The target is a DUF4440 domain-containing protein from Enterococcus rotai.

Target sequence: MIKQELVTLELKIQQEDVRSDKKQLAQLVHDNYLEFGRSGKVWKKADLLVSDQKIPQLHIQSSEFSVQKVGERSYLVSYLTTEKETGKQTNRCSLWVKEENAWQLLFHEGNDFIEEDKS

Starting binder sequence: MKEITIYYYPTPKPNLKITFPSDKDPKDVLKFLIIFSKLRNLAKKLKIKISFLIDPKGVFVIKLSSKKIDEKLVKKIVKIVKKELK

Folding the sequences together gives this model.
């Protein structure tokens, strides 16, 4: 039940219509939100709310969701995104915390798929 | 503040294990994830294998493995961890 709820929320916050709705986005994102992008850029809640950053749904597919309780009110959502055109895969990790009445995203990170060290 | 333990095993294969005993406070979980992200960026630059796992008791574990791991690198990693805990 919590897994389905958090997977739904993770997919919801990726949607263009949600990310364009600053009121809805502000309710889903924790005030102390921190995001590490693949490029090494660091984003905070204020940056997210003024940024026009979008990930088109037709450009990526999310799969292999794993949800793990990591604290009393804290859950880690891990999953894989695949870019449709390139096949490029990114490991994604989100920290969702339940504050009083609502789940809020506290942390998100995307990383290139990690392979074994061959050197 | 939670106690983070760093274990350095120089032989037979050099590896580092970092554990973060969690009282499940969201602020501590965030600090762990920030530390992992910074160590992963360092490991990527040095081409060192890094992973993390959460054991059945909820303990966060970061593992690094490579013949490139030596005492100088361990000291650098300790500095990174200490900076985030401050």
């Amino acid at each position: 039940m919590i897994k389905q709820e958090l997977v739904t929320l993770e997919l919801k916050i990726q949607q263009e219509d949600v990310r364009s709705d600053k009121k809805q986005l502000a309710q889903l994102v924790h005030d102390n939100y921190l995001e590490f992008g693949r490029s090494g850029k660091v984003w905070k809640k204020a940056d997210l709310l003024v940024s026009d950053q979008k990930i088109p749904q037709l450009h990526i597919q999310s799969s292999e969701f794993s949800v793990q309780k990591v604290g009393e009110r804290s859950y880690l959502v891990s999953y894989l995104t695949t870019e449709k055109e390139t096949g490029k895969q990114t490991n994604r990790c989100s920290l969702w915390v339940k504050e009083e009445n609502a789940w809020q995203l506290l942390f998100h990170e995307g990383n290139d798929f990690i392979e074994e060290d061959k050197s | 503040m939670k106690e983070i333990t760093i274990y350095y095993y120089p032989t037979p294969k050099p590896n580092l294990k970092i554990t973060f005993p969690s009282d499940k406070d969201p602020k501590d979980v965030l600090k762990f994830l920030i530390i992992f992200s910074k160590l992963r960026n360092l490991a990527k630059k040095l081409k060192i294998k890094i992973s993390f796992l959460i054991d059945p008791k909820g303990v966060f574990v970061i593992k690094l493995s490579s013949k490139k791991i030596d005492e100088k690198l361990v000291k650098k990693i300790v500095k990174i961890v200490k900076k985030e805990l401050k």

All structures and binding effects here are model predictions, so experiments might tell a different story.

## Design 1: Position 52

Changing binder Phe52 to Lys puts predicted affinity ahead of the starting sequence. On the binder's third strand, Phe52 rests against target Leu76, whereas the lysine only grazes target Ser119. Binder Pro26 gains a contact with target Arg73, but two contacts elsewhere disappear, leaving the gain unexplained. This design becomes the parent sequence, the one new designs are built on and compared with.

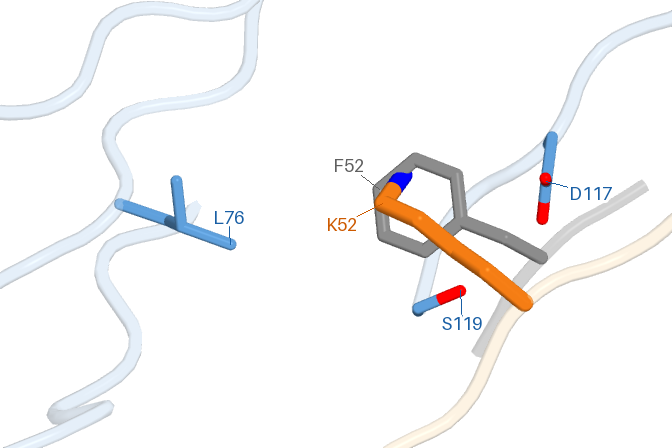
Binder Phe52 to Lys, with the old side chain in gray, the new one in orange, and target Leu76, Asp117 and Ser119 in blue. Each close-up shows one of several predicted models, with close polar atoms joined by dashes; a bond that most other predictions lack is treated as absent in the text.

## Design 2: Position 30

With Leu30 changed to Ile, the binder is predicted to badly underperform the parent sequence. Leu30, on the first helix, nestles against target Leu106 and Phe107, but the variant has no reliable docked position. Both side chains are equally large and similarly greasy, so shape probably matters here.

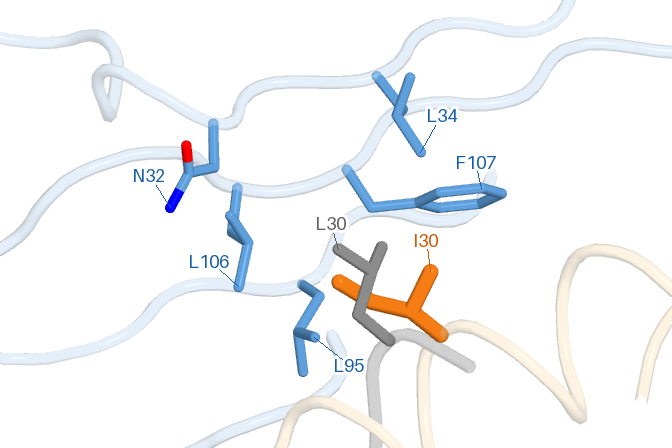
Binder Leu30 to Ile, beside target Leu106 and Phe107.

## Design 3: Positions 30 and 53

Given Leu30 to Arg and Leu53 to Phe, binding is expected to fall short of the parent sequence. Arg30 hydrogen bonds to the backbone of target Asn32 and touches target Leu34 and Leu106, but gives up Phe107. Binder position 53 makes no lasting contact either way, so a charge in a hydrophobic patch is the likelier problem.

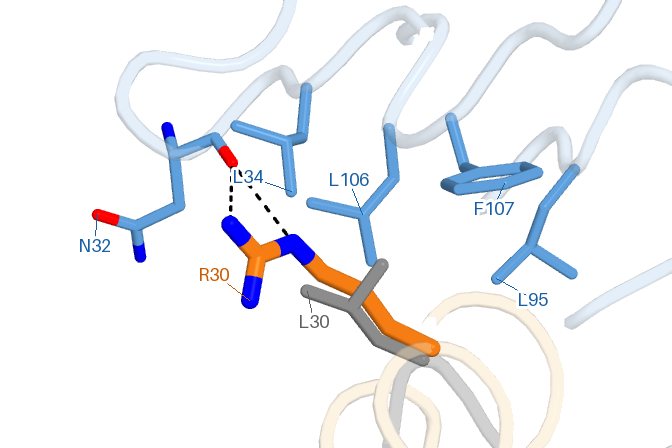
Binder Leu30 to Arg, near target Asn32, Leu34, Leu106 and Phe107.

## Design 4: Positions 26 and 52

If the binder changes Pro26 to Ile and Lys52 to Glu, the complex is predicted to form far less readily. In the parent sequence, Pro26 on the first helix meets target Arg73 and Val97, while Lys52 hardly reaches the target. The variant cannot be placed with confidence, and either change could be responsible.

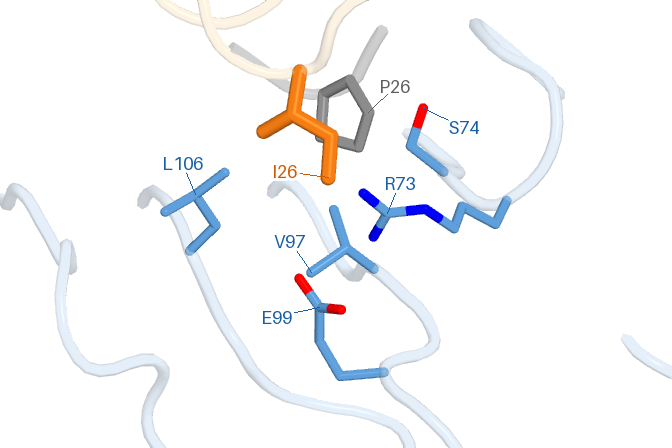
Binder Pro26 to Ile, near target Arg73, Ser74 and Val97.

## Design 5: Positions 36, 40, 52 and 60

Once Phe36 to Tyr, Arg40 to His, Lys52 to Ala and Phe60 to Val are made, the binder's modelled grip is much looser than the parent sequence's. Binder Arg40 normally forms a salt bridge with target Glu109 and a hydrogen bond with Asn111, while binder Phe60 covers target Val70. No convincing complex emerges, and the four effects cannot be separated.

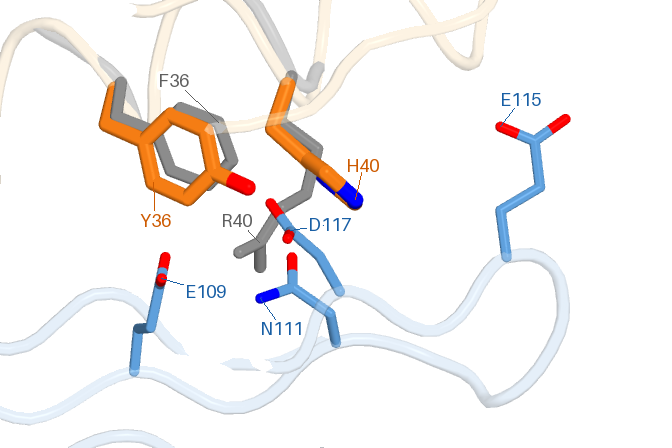
Binder Arg40 to His and Phe36 to Tyr, overlaid on the parent sequence's pose near target Glu109 and Asn111.

## Design 6: Positions 34 and 54

The computed affinity of a binder with Ile34 to Leu and Ile54 to Gly comes out far behind the parent sequence. Ile34 ordinarily leans on target Leu34 and Phe36, and Ile54 on target Val70. The variant finds no dependable binding mode, perhaps because one hydrophobic contact is reshaped as another is removed.

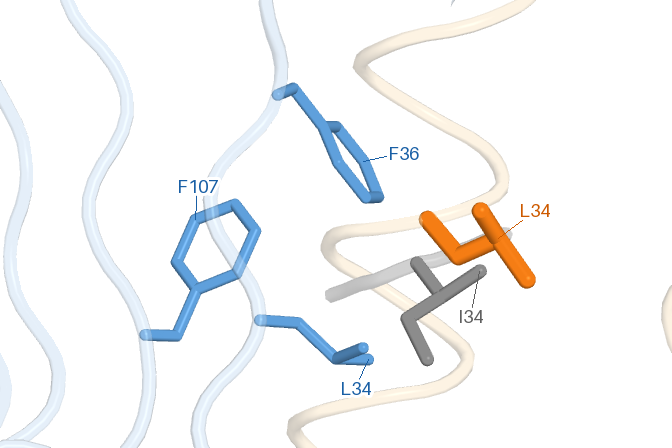
Binder Ile34 to Leu, beside target Leu34, Phe36 and Phe107.

## Design 7: Positions 24, 33, 44 and 60

With Lys24 to His, Leu33 to Val, Lys44 to Glu and Phe60 to Leu in place, the binder is predicted to roughly match the parent sequence. Val33 keeps leucine's contacts with target Leu76 and Phe107 but misses Leu95. His24 trades a contact with target Gly71 for a backbone hydrogen bond to Glu72, Glu44 meets target Ile114, and Leu60 still covers target Val70. Gains and losses may cancel, and none of these changes is kept.

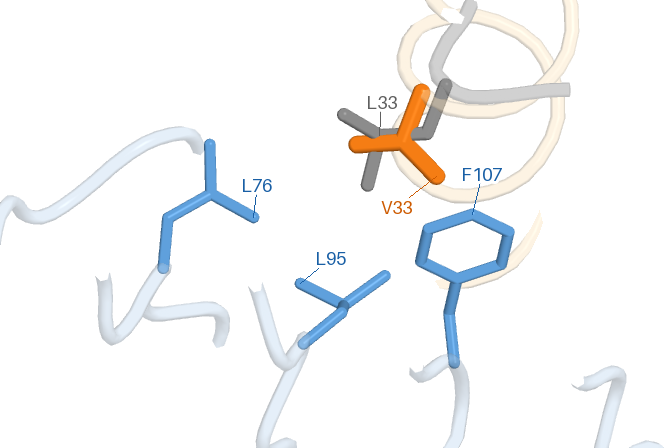
Binder Leu33 to Val, facing target Leu76, Leu95 and Phe107.

## Design 8: Positions 26 and 36

Given Pro26 to Thr and Phe36 to His, the binder is expected to surpass the parent sequence. Thr26 replaces proline's contacts with target Arg73 and Val97 with a hydrogen bond to Ser74. His36 hydrogen bonds to target Glu109, where phenylalanine had no steady partner. The binder also shifts, bringing its Ile34 to target Phe107, Lys38 to target Phe36 and Lys44 to the backbone of target Arg38. Either new polar side chain may help, and both join the parent sequence.

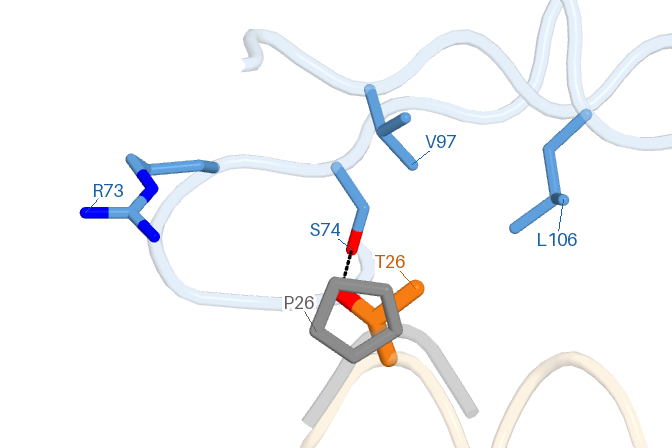
Binder Pro26 to Thr, near target Arg73, Ser74 and Val97.

## Design 9: Positions 29 and 30

If the binder changes Val29 to Ala and Leu30 to Phe, the complex is predicted to form more readily. Phe30 keeps leucine's contacts with target Leu106 and Phe107 and adds Asn32, Leu34 and Leu95. Ala29 stays on target Val70 but releases Leu95. The broad ring plausibly covers this greasy patch better, though the smaller neighbor may contribute. Both changes carry forward.

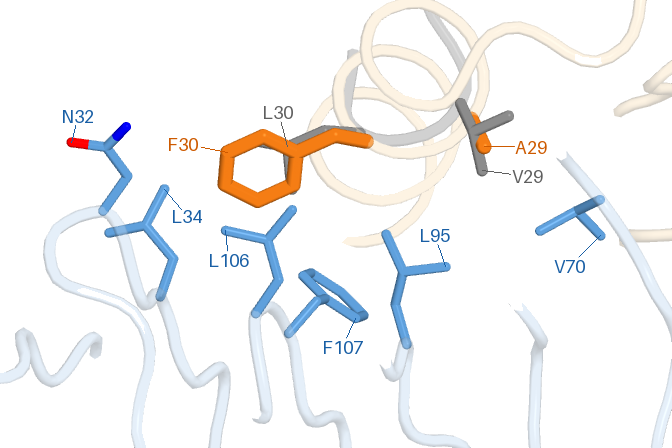
Binder Leu30 to Phe and Val29 to Ala, with target Leu34, Val70, Leu95, Leu106 and Phe107.

## Design 10: Positions 33 and 48

Once Leu33 to Ile and Ile48 to Leu are made, the binder is expected to hold on far more loosely than the parent sequence. Ile33 swaps target Leu95 for Cys93, while loop position 48 remains without a steady contact. Hydrogen bonds to target Glu109, Asn111 and Gly40 disappear, suggesting that the helix sits less well.

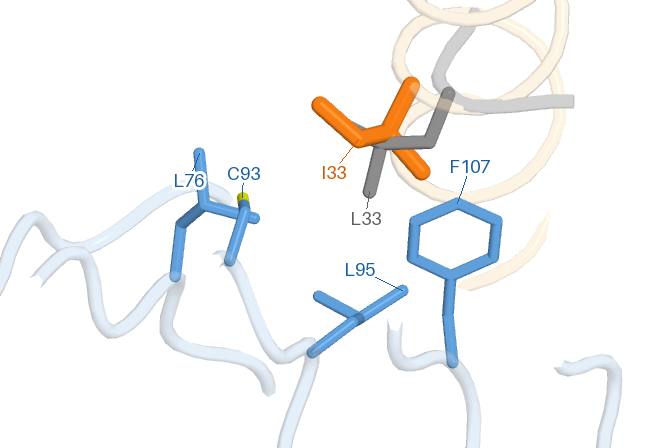
Binder Leu33 to Ile, among target Leu76, Cys93, Leu95 and Phe107.

## Design 11: Positions 21, 24, 54 and 56

The predicted affinity of a binder with Pro21 to Leu, Lys24 to Arg, Ile54 to Met and Pro56 to Glu comes out ahead of the parent sequence. Where Ile54 simply touches target Gln68, Met54 makes a backbone hydrogen bond to it and reaches Val70. Glu56, in a loop, newly meets target Lys69, and position 21 still has no regular partner.

A closer fit along this target strand may outweigh two apparent costs: binder Arg24 sits near the like-charged target Lys69, and binder Thr26 loses target Ser74. All four changes enter the parent sequence.

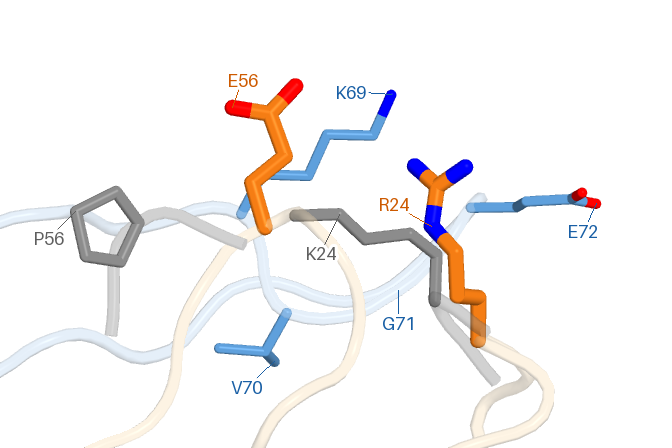
Binder Lys24 to Arg and Pro56 to Glu, along target Lys69, Val70, Gly71 and Glu72.

## Design 12: Positions 36, 37, 51 and 56

With His36 to Arg, Ser37 to Tyr, Ser51 to Glu and Glu56 to Tyr, the binder is predicted to underperform the parent sequence by a wide margin. Arg36 forms a salt bridge with target Glu109, but Tyr37 loses serine's hydrogen bond to that residue, and Tyr56 leaves target Lys69. The binder shifts and sheds other helix contacts, possibly because tyrosine is too bulky for position 37.

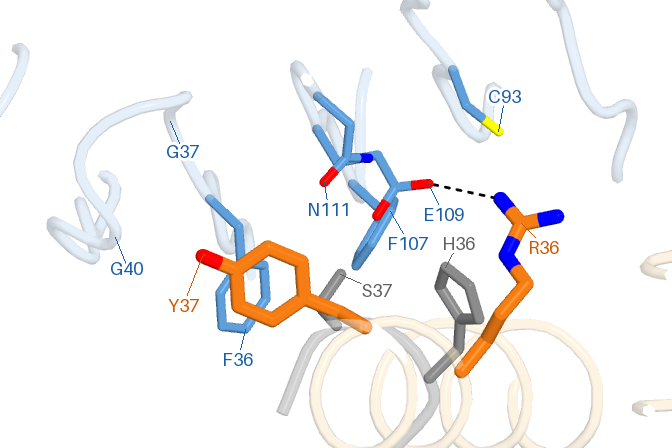
Binder Ser37 to Tyr and His36 to Arg, near target Phe36, Phe107 and Glu109.

## Design 13: Positions 24 and 40

Given Arg24 to Lys and Arg40 to His, binding is expected to about equal that of the parent sequence, which stays as it is. Lys24 preserves the backbone bond to target Glu72. His40 loses arginine's hydrogen bonds to target Gly37, Gly110 and Asn111, but bonds to the Asp112 backbone and touches Ile114. A new salt bridge from binder Lys52 to target Glu109 may also compensate.

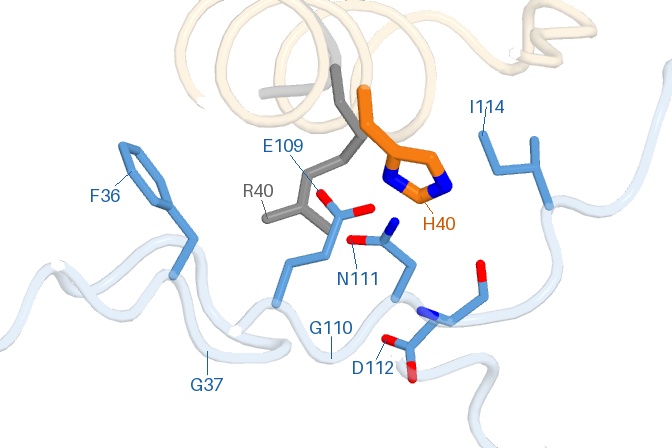
Binder Arg40 to His, near target Glu109, Asn111, Asp112 and Ile114.

## Design 14: Positions 30 and 44

If the binder changes Phe30 to Gln and Lys44 to Glu, the modelled complex forms less readily. Gln30 hydrogen bonds to the target backbone at Asn32 and Leu106 but lacks the ring's contacts with target Leu34 and Phe107. Glu44 forfeits lysine's salt bridge to target Asp112 and its bond to the Arg38 backbone. Lost packing and reversed charge could both contribute.

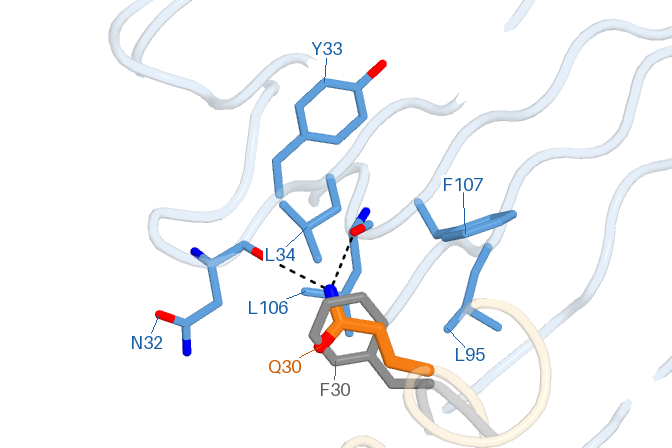
Binder Phe30 to Gln, beside target Asn32, Leu34, Leu106 and Phe107.

## Design 15: Positions 30, 33, 36 and 56

Once Phe30 to Leu, Leu33 to Glu, His36 to Leu and Glu56 to Ile are made, the binder's predicted grip is far weaker than the parent sequence's. There is no trustworthy bound structure to inspect. A charge where Leu33 meets target Leu76, Leu95 and Phe107 is a natural suspect, but Leu36 also cannot make histidine's hydrogen bond to target Glu109.

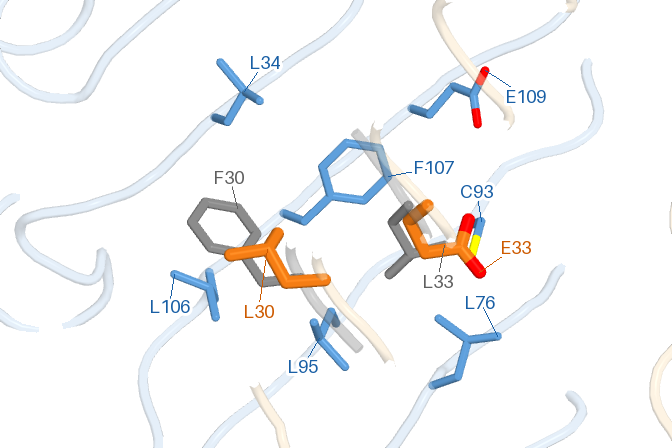
Binder Phe30 to Leu and Leu33 to Glu, with target Leu76, Leu95, Leu106 and Phe107.

## Design 16: Positions 33, 41, 49 and 60

The computed affinity of a binder with Leu33 to Ile, Asn41 to Ser, Lys49 to Phe and Phe60 to Tyr comes out behind the parent sequence. Ile33 keeps target Phe107 but loses Leu76 and Leu95, and Ser41 drops asparagine's bond to the backbone of target Gly40. New contacts from Phe49 to target Asp117 and Tyr60 to the backbone of target Val70 apparently do not make up the difference.

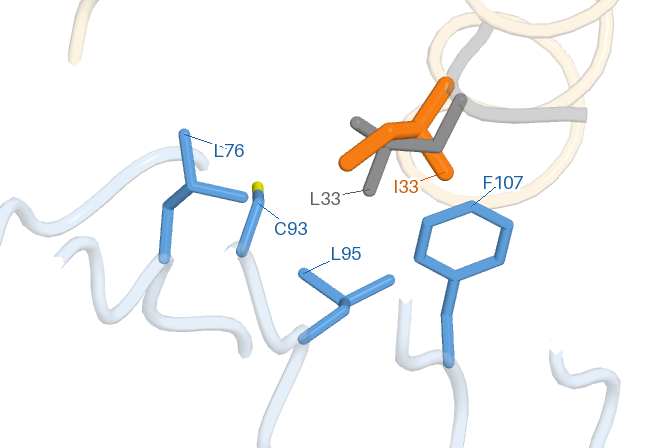
Binder Leu33 to Ile, with target Leu76, Cys93, Leu95 and Phe107.

## Design 17: Positions 33 and 34

With Leu33 to Ile and Ile34 to Leu in place, the binder is predicted to do much worse than the parent sequence. Position 33 keeps its partners, while position 34 trades target Phe107 for Phe36. Binder Ala29, Phe30 and Arg40 lose touch with target Leu95, Asn32 and Gly110, respectively. Only side-chain branching differs, which points to a shape-sensitive fit.

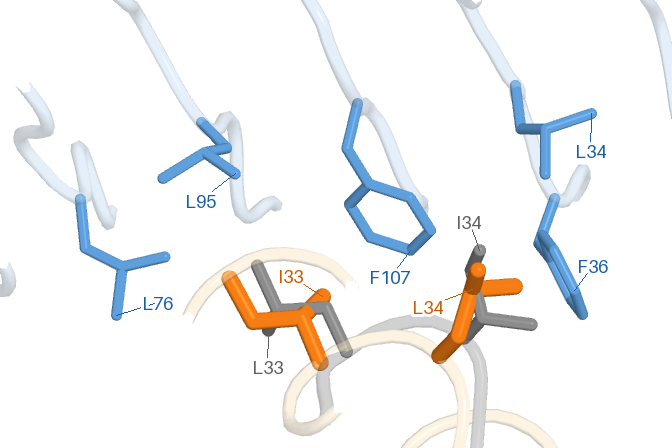
Binder Leu33 to Ile and Ile34 to Leu, against target Leu34, Phe36, Leu76, Leu95 and Phe107.

## Design 18: Positions 41 and 56

Given Asn41 to Asp and Glu56 to Leu, the binder is expected to fall short of the parent sequence. Asp41 loses the hydrogen bond to the backbone of target Gly40, plausibly because it lacks asparagine's donor group. Leu56 only brushes target Lys69 and, unlike glutamate, offers it no opposite charge. Either loss could matter.

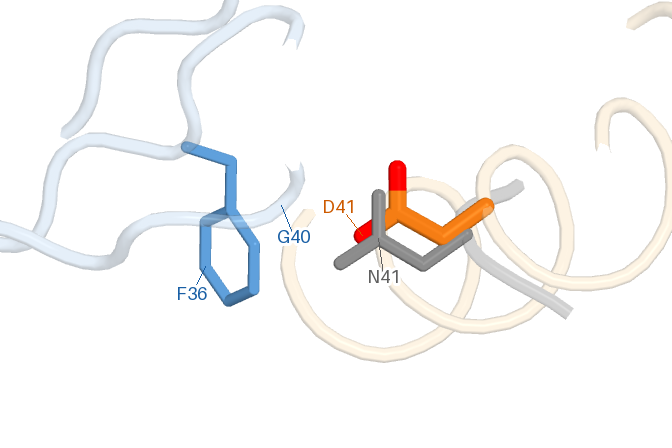
Binder Asn41 to Asp, near target Phe36 and Gly40.

## Design 19: Positions 29 and 34

If the binder changes Ala29 to Trp and Ile34 to Trp, the complex is predicted to form much less readily. In the parent sequence, Ala29 lies against target Leu95, and Ile34 against target Leu34 and Phe107. The variant settles into no clear position, perhaps because the large rings crowd the helix away from the target.

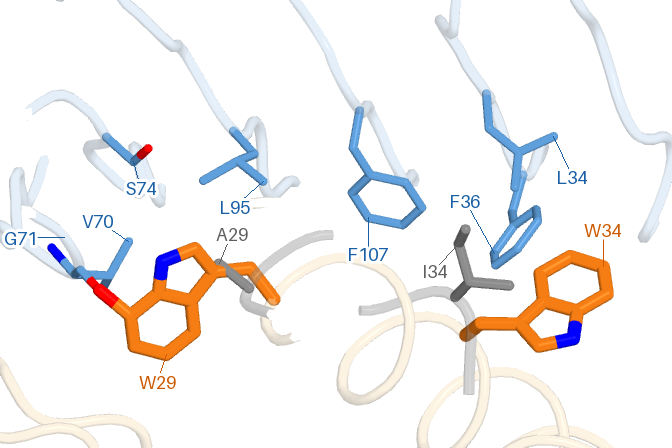
Binder Ala29 to Trp and Ile34 to Trp, near target Leu34, Phe36, Val70, Leu95 and Phe107.

## What this target wants

The best sequence overall is Design 11, predicted to bind far better than the start, with a confidently modelled interface. It carries Pro21 to Leu, Lys24 to Arg, Pro26 to Thr, Val29 to Ala, Leu30 to Phe, Phe36 to His, Phe52 to Lys, Ile54 to Met and Pro56 to Glu.

Final binder sequence: MKEITIYYYPTPKPNLKITFLSDRDTKDAFKFLIIHSKLRNLAKKLKIKISKLMDEKGVFVIKLSSKKIDEKLVKKIVKIVKKELK

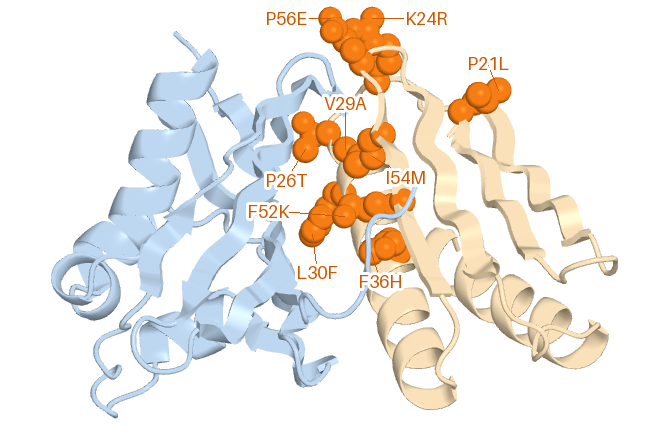
The final complex, with the target in pale blue, the binder in pale orange and side chains that differ from the start as orange spheres.

The predictions favor a helix with a carefully shaped hydrophobic face laid across target Leu34, Leu76, Leu95, Leu106 and Phe107. On the binder, that means an aromatic Phe30, Leu33 and Ile34, with a small residue at 29.

Beside this core, they favor polar side chains: binder His36 and Ser37 for target Glu109, binder Arg40 (or possibly histidine) and Asn41 for the target backbone, and binder Lys44 for target Asp112. Off the helix, hydrophobic binder residues at 54 and 60 cover target Val70, while binder Glu56 lies against target Lys69.

The predictions disfavor isoleucine, arginine or glutamine at binder position 30. Designs with isoleucine or glutamate at 33, leucine at 34, tryptophans at 29 and 34, or tyrosine at 37 also lose ground, although valine at 33 is tolerated in one combination. Most of these changes come in groups, so individual blame is uncertain. The clearest warning is Leu30 to Ile, where moving a single methyl group sharply weakens predicted binding.